# An antibody Fv against photoactive yellow protein, substitution by substitution

The target, photoactive yellow protein from Hyphomicrobiales: MNTVDFHDSDLARTIEQLAPEQIDALPFGVIKLDGNGIVTVFNRTEAIESGYKSRPALGLDFFLQVAPCMGQPEFRGRIEQARQLGRVDIELGWVGDFSDINRSLQVRIQSASDGSLWIFNLRDHA

The starting Fv: VH: QVQLQESGPGLVAPSQSLSITCTVSGFSLTSYTMNWVRQPPGKGLEWLGMIRGDIVVSYNSALKSRLSISKDNSKSQVFLKMNSLHTDDTARYYCARSRRFALAYWGQGTTVTVSS VL: DIVLTQSPASLSASVGETVTITCRASGNVDSMFAWYQQKQGKSPQLLVYYASRLADGVPSRFSGSGSGTQYSLKINSLQPDDFGSYYCQHYYGRYTFGGGTKLEIK

Structure prediction before any mutation:
């Protein structure tokens, strides 16, 4: 497997070329949401580092059931504004995590090639 | 307490490769992000890349084709390799551990001179 | 990548004065911004992270501020131990440092 660089401009396309086992080994969290915000990918790194652990994530509403701290109108509004412009490609800092309200994240959100949404979460030690 | 110590070759010829080792203590490498930064004599700081969970997160975009960062958790060591050296690669090389993405802990650095 | 323009490149001031160092980013860095102090012959030390939060052990006479593309480090009541170089840095994407400011006592 070639090196995956978190800061490459089209990270979503790179991720789409990986096998599920490769996605699970990445040093950052990977989440895919369908058009209704339902989780279709939730890699091992996201489960471990968020503190979500072995709880089921696939098939759940991300903003209501998995990561309600990211369900705030300001965060979701940024995604919706970008969708209206035709492509989501957002990078931002975020404070707050499933198990640690003080955790710092670097978050990237990018449109998938099939119209779904990728979320990538890079964490650092608090 | 957190400690980082760099060791490198000192003097290297142009076109050769540079290898630097960062030996850490006071924490487990498996849980933390490690960074490499260099500083040419009399000049500013230049970030080289970061590694987390055995995989490089990102490299400096201009140097990416010549850089390799890796680690050995059992030896508590992080490695920097740079190929195809130029005299411009003369610098003090630092390893650093980040906290909340800022570079909170630094080694003393090791000077590498690229010269014939 | 986002470039940082740090000013001034050098600064002379007397003990007890207040000084301000500025850094302008070529694009929004969303407060993902840090400041470092480097004394001659030594490693850099973190002063400020997330634009305005002091690192552990840093005296309160240091303060960081800014948002978007404009950031500042202020040192109130300058002490003799504050001599050295100061670097701004963003971590919005790939890390980039400013060119540095050398602070000297008059």
């Amino acid at each position: 497997m070639n090196t995956v660089d978190f800061h490459d401009s089209d990270l979503a396309r790179t991720i789409e070329q990986l096998a599920p086992e490769q996605i699970d080994a990445l040093p950052f969290g990977v989440i895919k949401l369908d058009g209704n915000g339902i989780v279709t990918v939730f890699n091992r790194t996201e489960a471990i580092e968020s503190g979500y652990k072995s709880r089921p994530a696939l098939g759940l509403d991300f903003f209501l059931q998995v990561a309600p701290c990211m369900g705030q109108p300001e965060f979701r509004g940024r995604i919706e504004q970008a969708r209206q412009l035709g492509r989501v490609d957002i990078e931002l800092g975020w404070v707050g995590d499933f198990s640690d309200i003080n955790r710092s994240l670097q978050v990237r959100i990018q449109s998938a090639s099939d119209g779904s949404l990728w979320i990538f979460n890079l964490r650092d030690h608090a | 307490q957190v400690q980082l110590q760099e060791s490198g070759p000192g003097l290297v010829a142009p076109s050769q490769s540079l290898s630097i080792t960062c030996t850490v203590s006071g924490f487990s490498l498996t849980s933390y992000t490690m960074n490499w930064v260099r500083q040419p004599p009399g000049k500013g700081l230049e970030w080289l890349g970061m590694i987390r969970g055995d995989i490089v997160v990102s490299y400096n975009s201009a140097l990416k084709s010549r850089l390799s960062i890796s680690k050995d958790n059992s030896k508590s060591q992080v490695f920097l390799k740079m190929n195809s050296l130029h005299t411009d690669d003369t610098a003090r090389y630092y390893c650093a551990r980040s906290r909340r993405f800022a570079l909170a802990y630094w080694g003393q650095g090791t000077t590498v001179t690229v010269s014939s | 990548d986002i470039v940082l323009t740090q000013s001034p490149a050098s600064l002379s001031a007397s003990v007890g004065e207040t000084v301000t160092i500025t850094c302008r980013a070529s694009g929004n860095v969303d407060s993902m911004f840090a400041w470092y102090q480097q004394k001659q012959g030594k490693s850099p030390q973190l002063l400020v992270y997330y634009a305005s939060r002091l690192a552990d052990g840093v005296p309160s006479r240091f303060s960081g501020s800014g948002s978007g593309t404009q950031y500042s480090l202020k040192i109130n009541s300058l002490q003799p131990d504050d001599f050295g170089s100061y670097y701004c840095q963003h971590y919005y994407g790939r890390y980039t440092f400013g060119g540095g400011t050398k602070l000297e006592i008059k």

The site comprised target strands around Glu91 and Gln106, the N-terminal region, the loop at Pro27, and the C-terminal stretch from Leu122 to Ala126. Binder residues are always marked VH or VL here, and unmarked residues belong to the target. Numbering runs sequentially along each chain and follows no antibody scheme.

All structures and changes in binding were computed, not measured. At each step, a script made substitutions in the working design, the best one so far.

## CDR-H1, CDR-H2 and CDR-L3

The first step put glutamine in place of VH Ser31, which grazed His125, and histidine in place of VL Tyr91, whose backbone hydrogen-bonded to Gln106. Predicted affinity decreased sharply, and the starting design was retained. No reliable bound structure emerged, so contacts could not explain the loss.

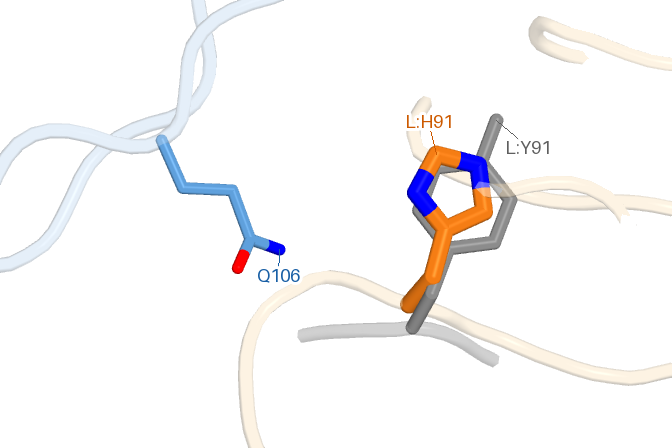
Histidine in place of VL Tyr91 near Gln106, with the old side chain gray, the new one orange and the target blue. Dashes in these pictures mark polar contacts in a single prediction; the description keeps to bonds found in a majority of the models.

Next came lysine in place of VH Ser31 and leucine in place of VH Arg52. The arginine had rested against Pro27 and Arg123, formed a salt bridge with Glu49 and hydrogen-bonded to the Arg123 backbone. The pair was predicted to stabilize the complex and entered the working design.

VH Lys31 hydrogen-bonded to His125 through its backbone, while VH Leu52 touched only Pro27. Nearby, VH Val57 lost its packing, but VH Ile55 reached Thr3 and Val4, and VH Val56 paired backbones with Asn2. The smaller, neutral leucine may have let CDR-H2 settle along the target's N-terminus, although neither substitution was tested alone.

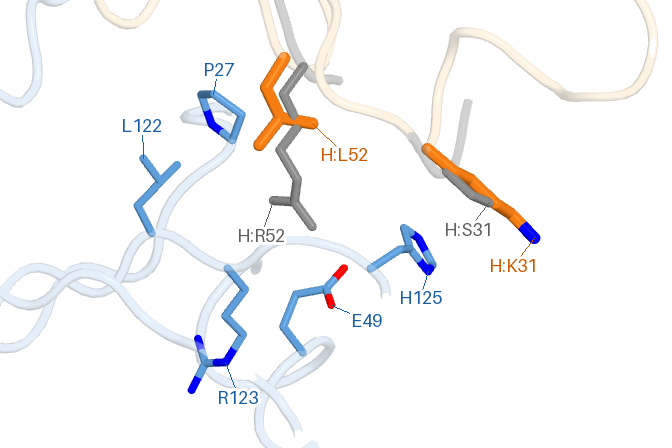
Leucine in place of VH Arg52 and lysine in place of VH Ser31, with Pro27, Glu49, Arg123 and His125.

The third step put phenylalanine in place of VL Tyr92, which lay against Glu91 and Leu92 and hydrogen-bonded to the Glu91 backbone. Predicted affinity increased, and the substitution was carried forward. The ring kept both packing partners without the hydrogen bond, and VL Met32 gained contact with Trp94. A hydroxyl must shed water to enter an interface, and this one's bond may not have repaid that cost.

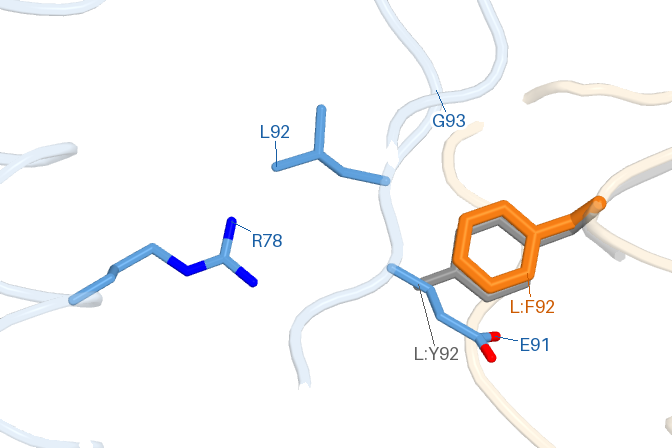
Phenylalanine in place of VL Tyr92, beside Glu91, Leu92 and Gly93.

## The target's strands and C-terminal stretch

The following step put tryptophan in place of VH Phe101, tyrosine in place of VL Asp30 and phenylalanine in place of VL Gly93. VH Phe101 had nestled between Ser104–Gln106 and Leu122–Asp124, the aspartate had hydrogen-bonded to the target's Gly93 backbone, and VL Gly93 had brushed His7 and Gln106. The combination was predicted to impair binding severely and was discarded.

VH Trp101 hydrogen-bonded to the Ser104 backbone but lost Leu105. VL Tyr30 lay on Leu92 and Gly93, and VL Phe93 touched Phe6, His7, Glu91, Gln106 and Val107. Despite these new contacts, the added bulk may have strained the fit.

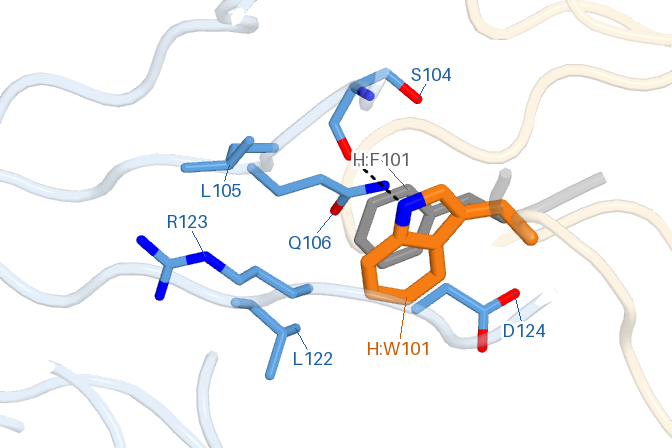
Tryptophan in place of VH Phe101, among Ser104–Gln106 and Leu122–Asp124.

Step five introduced histidine in place of VH Tyr32, threonine in place of VH Leu52 and asparagine in place of VH Ser98. The tyrosine and serine had hydrogen-bonded to His125 and Asp124 respectively, and the leucine had touched Pro27. These substitutions were expected to reduce affinity greatly, and none was kept. The complex could not be modelled with confidence, so a disturbed hold on the C-terminal stretch was only a possible cause.

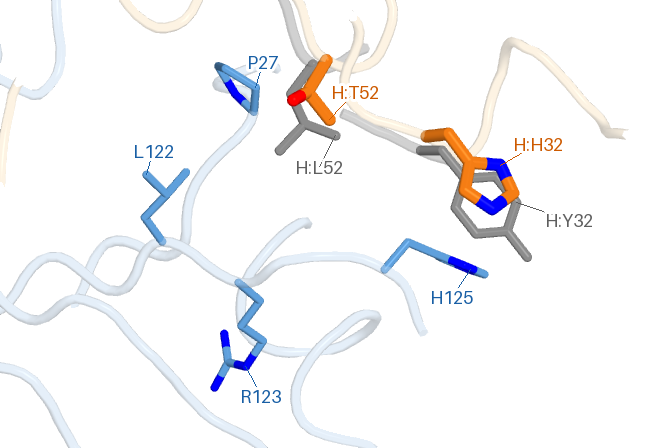
Threonine in place of VH Leu52 and histidine in place of VH Tyr32, with Pro27, Leu122, Arg123 and His125.

## Around Pro27 and the N-terminal region

Arginine was then tried in place of VH Leu52, beside Pro27, together with phenylalanine in place of VL Tyr50, which touched Val95. Predicted affinity decreased, leaving the working design unchanged. VL Phe50 still met Val95. VH Arg52 regained its bonds to Glu49 and Arg123 but sat close to Arg103, and VH Ile55 lost Val4. Repulsion between like charges may have offset the salt bridge, a reading consistent with step two, though the VL substitution could also have contributed.

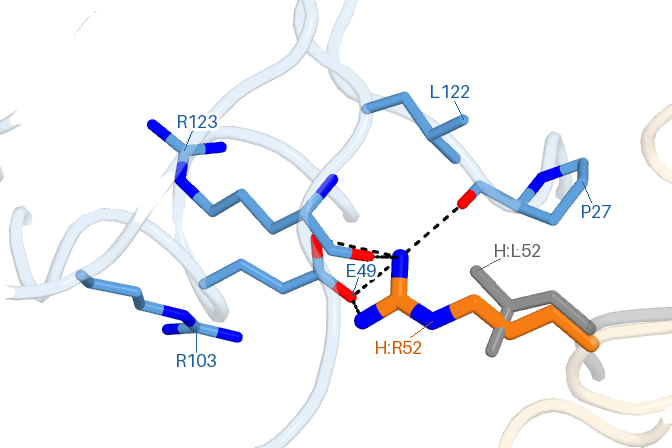
Arginine in place of VH Leu52, with Pro27, Glu49, Arg103 and Arg123.

Step seven put tryptophan in place of VH Ile55, which contacted Met1 through Val4 and Pro27, and tyrosine in place of VH Val57, which paired backbones with Phe6. The pair was predicted to destabilize the complex and was dropped. The tryptophan reached Leu18, Ala25 and Leu26, the tyrosine touched Thr3, and both paired backbones with Val4. However, VH Val56 lost its backbone bonds to Asn2 and Val4, suggesting that the large rings had shifted the alignment of the two chains.

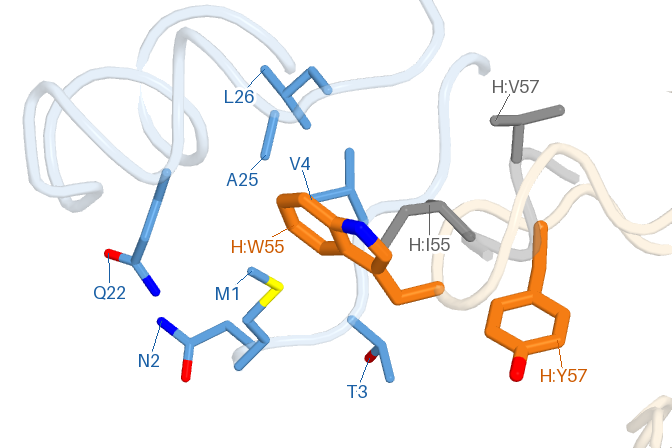
Tryptophan in place of VH Ile55 and tyrosine in place of VH Val57, with Met1–Val4, Ala25 and Leu26.

The eighth step put serine in place of VL Arg94, which formed a salt bridge with Asp5 and leaned on His7. This was expected to reduce affinity greatly, so the arginine stayed. Serine only skimmed His7, and new contacts to that histidine from VH Ser58 and VL Gly93 did not compensate. The likely reason was that serine had neither the charge nor the reach to engage Asp5.

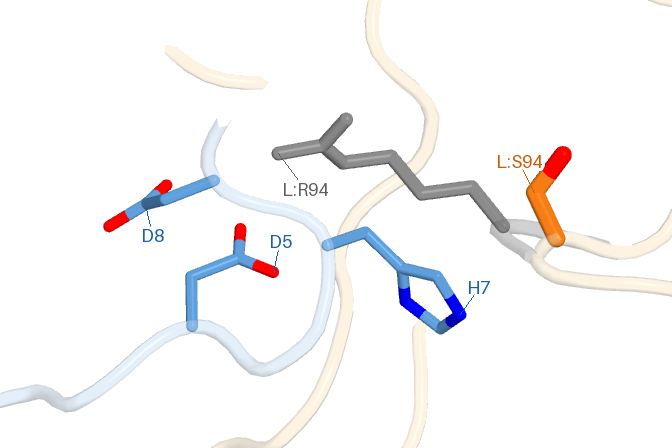
Serine in place of VL Arg94, near Asp5, His7 and Asp8.

## CDR-H3 and the surrounding loops

Next were histidine in place of VH Tyr32, the partner of His125, and threonine in place of VH Phe101, which spanned Ser104–Gln106 and Leu122–Asp124. Predicted affinity decreased steeply, and both were rejected. VH His32 left His125 and scarcely reached Ala126. VH Thr101 hydrogen-bonded to Ser104 and kept the backbone bond to Asp124, but the ring's packing was gone. A small polar side chain probably could not replace that surface, though either substitution may have contributed.

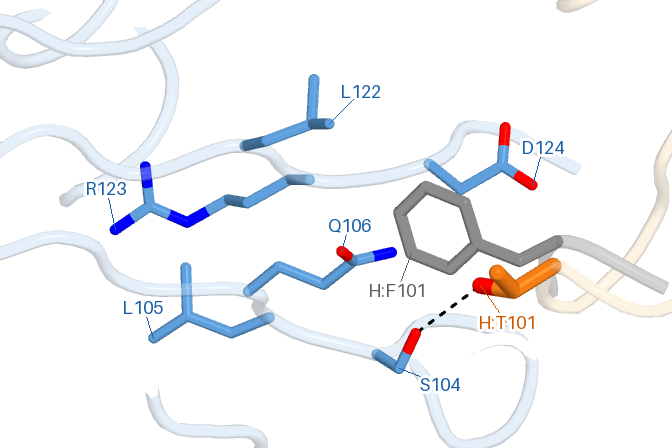
Threonine in place of VH Phe101, with Ser104–Gln106 and Leu122–Asp124.

Step ten put tyrosine in place of VH Phe101, in that same niche, and valine in place of VL Phe92, which covered Glu91 and Leu92. The pair was predicted to destabilize the complex strongly and was not kept. VH Tyr101 retained most of the packing and hydrogen-bonded to the Leu122 and Asp124 backbones, while VL Val92 lost Glu91. Burying a hydroxyl, shrinking the VL contact, or both may have been responsible.

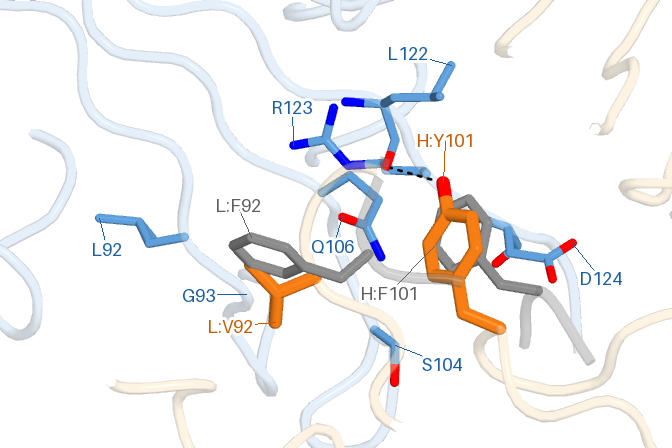
Tyrosine in place of VH Phe101 and valine in place of VL Phe92, with Leu92, Gln106, Leu122 and Asp124.

The next step combined threonine in place of VH Leu52, glycine in place of VH Arg100 and leucine in place of VH Ala104. VH Leu52 had touched Pro27, and the alanine had no steady target contact. The arginine had rested on Ala126 and bonded through its backbone to Asp124 and His125. The set was predicted to impair binding and was discarded.

VH Thr52 still met Pro27, and VH Leu104 found no lasting partner. VH Gly100 held only Asp124, and VH Arg99 lost its hydrogen bond to Ala126. Glycine's flexibility may have loosened the loop's grip on the target's tail.

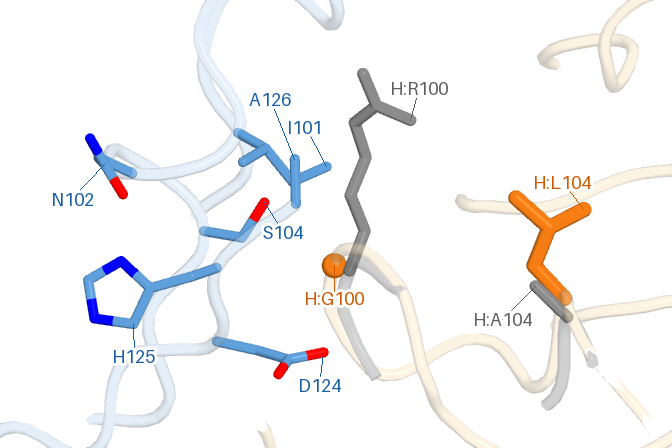
Glycine in place of VH Arg100 and leucine in place of VH Ala104, with Asp124, His125 and Ala126.

Step twelve put serine in place of VL Asp30, which hydrogen-bonded to Gly93, and isoleucine in place of VL Phe92, which lay over Glu91 and Leu92. Predicted affinity decreased, and the working design stood. VL Ser30 touched Gly93 without the bond, VL Ile92 kept both partners, and CDR-H2 lost contacts with Asn2, Thr3 and Val4. As in step ten, a branched side chain may have covered this strand less well than a flat ring.

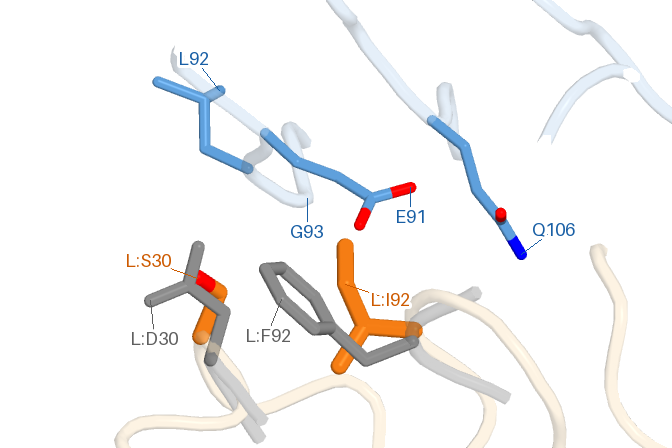
Isoleucine in place of VL Phe92 and serine in place of VL Asp30, with Glu91, Leu92 and Gly93.

Then came aspartate in place of VH Ser98, serine in place of VH Arg100 and histidine in place of VH Phe101. All three original residues had hydrogen-bonded to Asp124, the latter two through their backbones. The substitutions were expected to reduce affinity drastically and were set aside. With no dependable structure, the cause remained uncertain, although a new negative charge beside Asp124 could plausibly have repelled it.

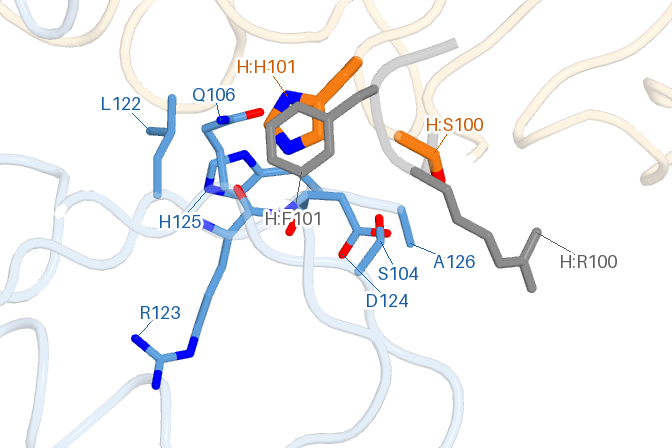
Histidine in place of VH Phe101 and serine in place of VH Arg100, with Ser104, Gln106 and Leu122–Ala126.

## CDR-L1 and CDR-H2

Step fourteen put valine in place of VH Ile55, tyrosine in place of VL Asp30 and phenylalanine in place of VL Met32. The isoleucine had contacted Met1 through Val4 and Pro27, the aspartate had hydrogen-bonded to Gly93, and the methionine had touched Gly93 and Trp94. Together the substitutions were predicted to improve binding, and all were kept.

VH Val55 retained Thr3, Val4 and Pro27. VL Tyr30 lay on Leu92 and Gly93, while VL Phe32 spanned Gly93 and Ser104–Gln106. The VL Gly93 backbone gained a bond to Gln106, although VH Lys64 lost its salt bridge with Asp5 and VH Phe101 lost Leu105. Broader aromatic coverage of the strands may explain the gain, but no substitution was isolated. VL Tyr30 had also appeared in step four, a reminder that a rejected combination does not condemn each member.

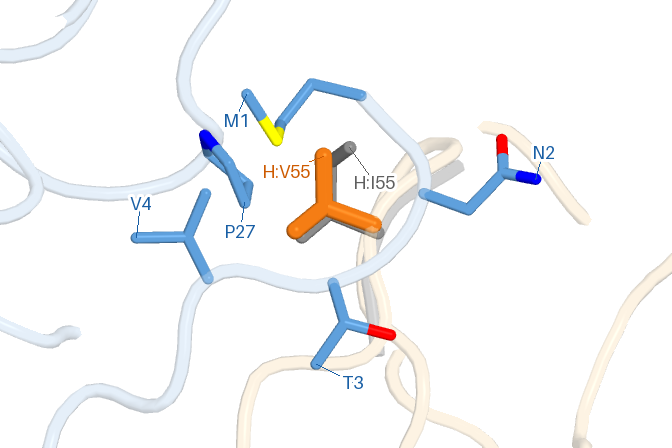
Valine in place of VH Ile55, with Met1–Val4 and Pro27.

## The interface as a whole

The best design carried VH Lys31, VH Leu52, VH Val55, VL Tyr30, VL Phe32 and VL Phe92. Its predicted affinity was far above that of the start, and its interface was modelled with confidence.

Its sequence: VH: QVQLQESGPGLVAPSQSLSITCTVSGFSLTKYTMNWVRQPPGKGLEWLGMILGDVVVSYNSALKSRLSISKDNSKSQVFLKMNSLHTDDTARYYCARSRRFALAYWGQGTTVTVSS VL: DIVLTQSPASLSASVGETVTITCRASGNVYSFFAWYQQKQGKSPQLLVYYASRLADGVPSRFSGSGSGTQYSLKINSLQPDDFGSYYCQHYFGRYTFGGGTKLEIK

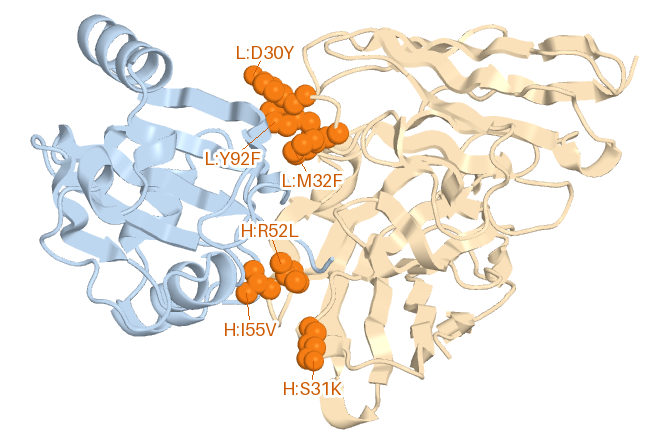
The final complex, with the target pale blue, the binder pale orange and side chains that differ from the start as orange spheres.

The predictions favored a long, positive side chain at VL 94 facing Asp5, and phenylalanine over tyrosine at VL 92. These were the firmest lessons, because each came from a lone substitution.

Combined substitutions suggested keeping phenylalanine at VH 101, with VH Tyr32, VH Ser98 and VH Arg100 holding Asp124–Ala126. They also favored aromatic rings at VL 30 and VL 32 over the strands, and modest aliphatic side chains at VH 52 and VH 55, where CDR-H2 met Pro27 and paired with the N-terminal backbone. Designs fared worse in the predictions when they put large rings at VH 55, VH 57 or VL 93, placed a positive charge near Arg103, or replaced VH Ser98, VH Arg100 or VH Phe101 around Asp124.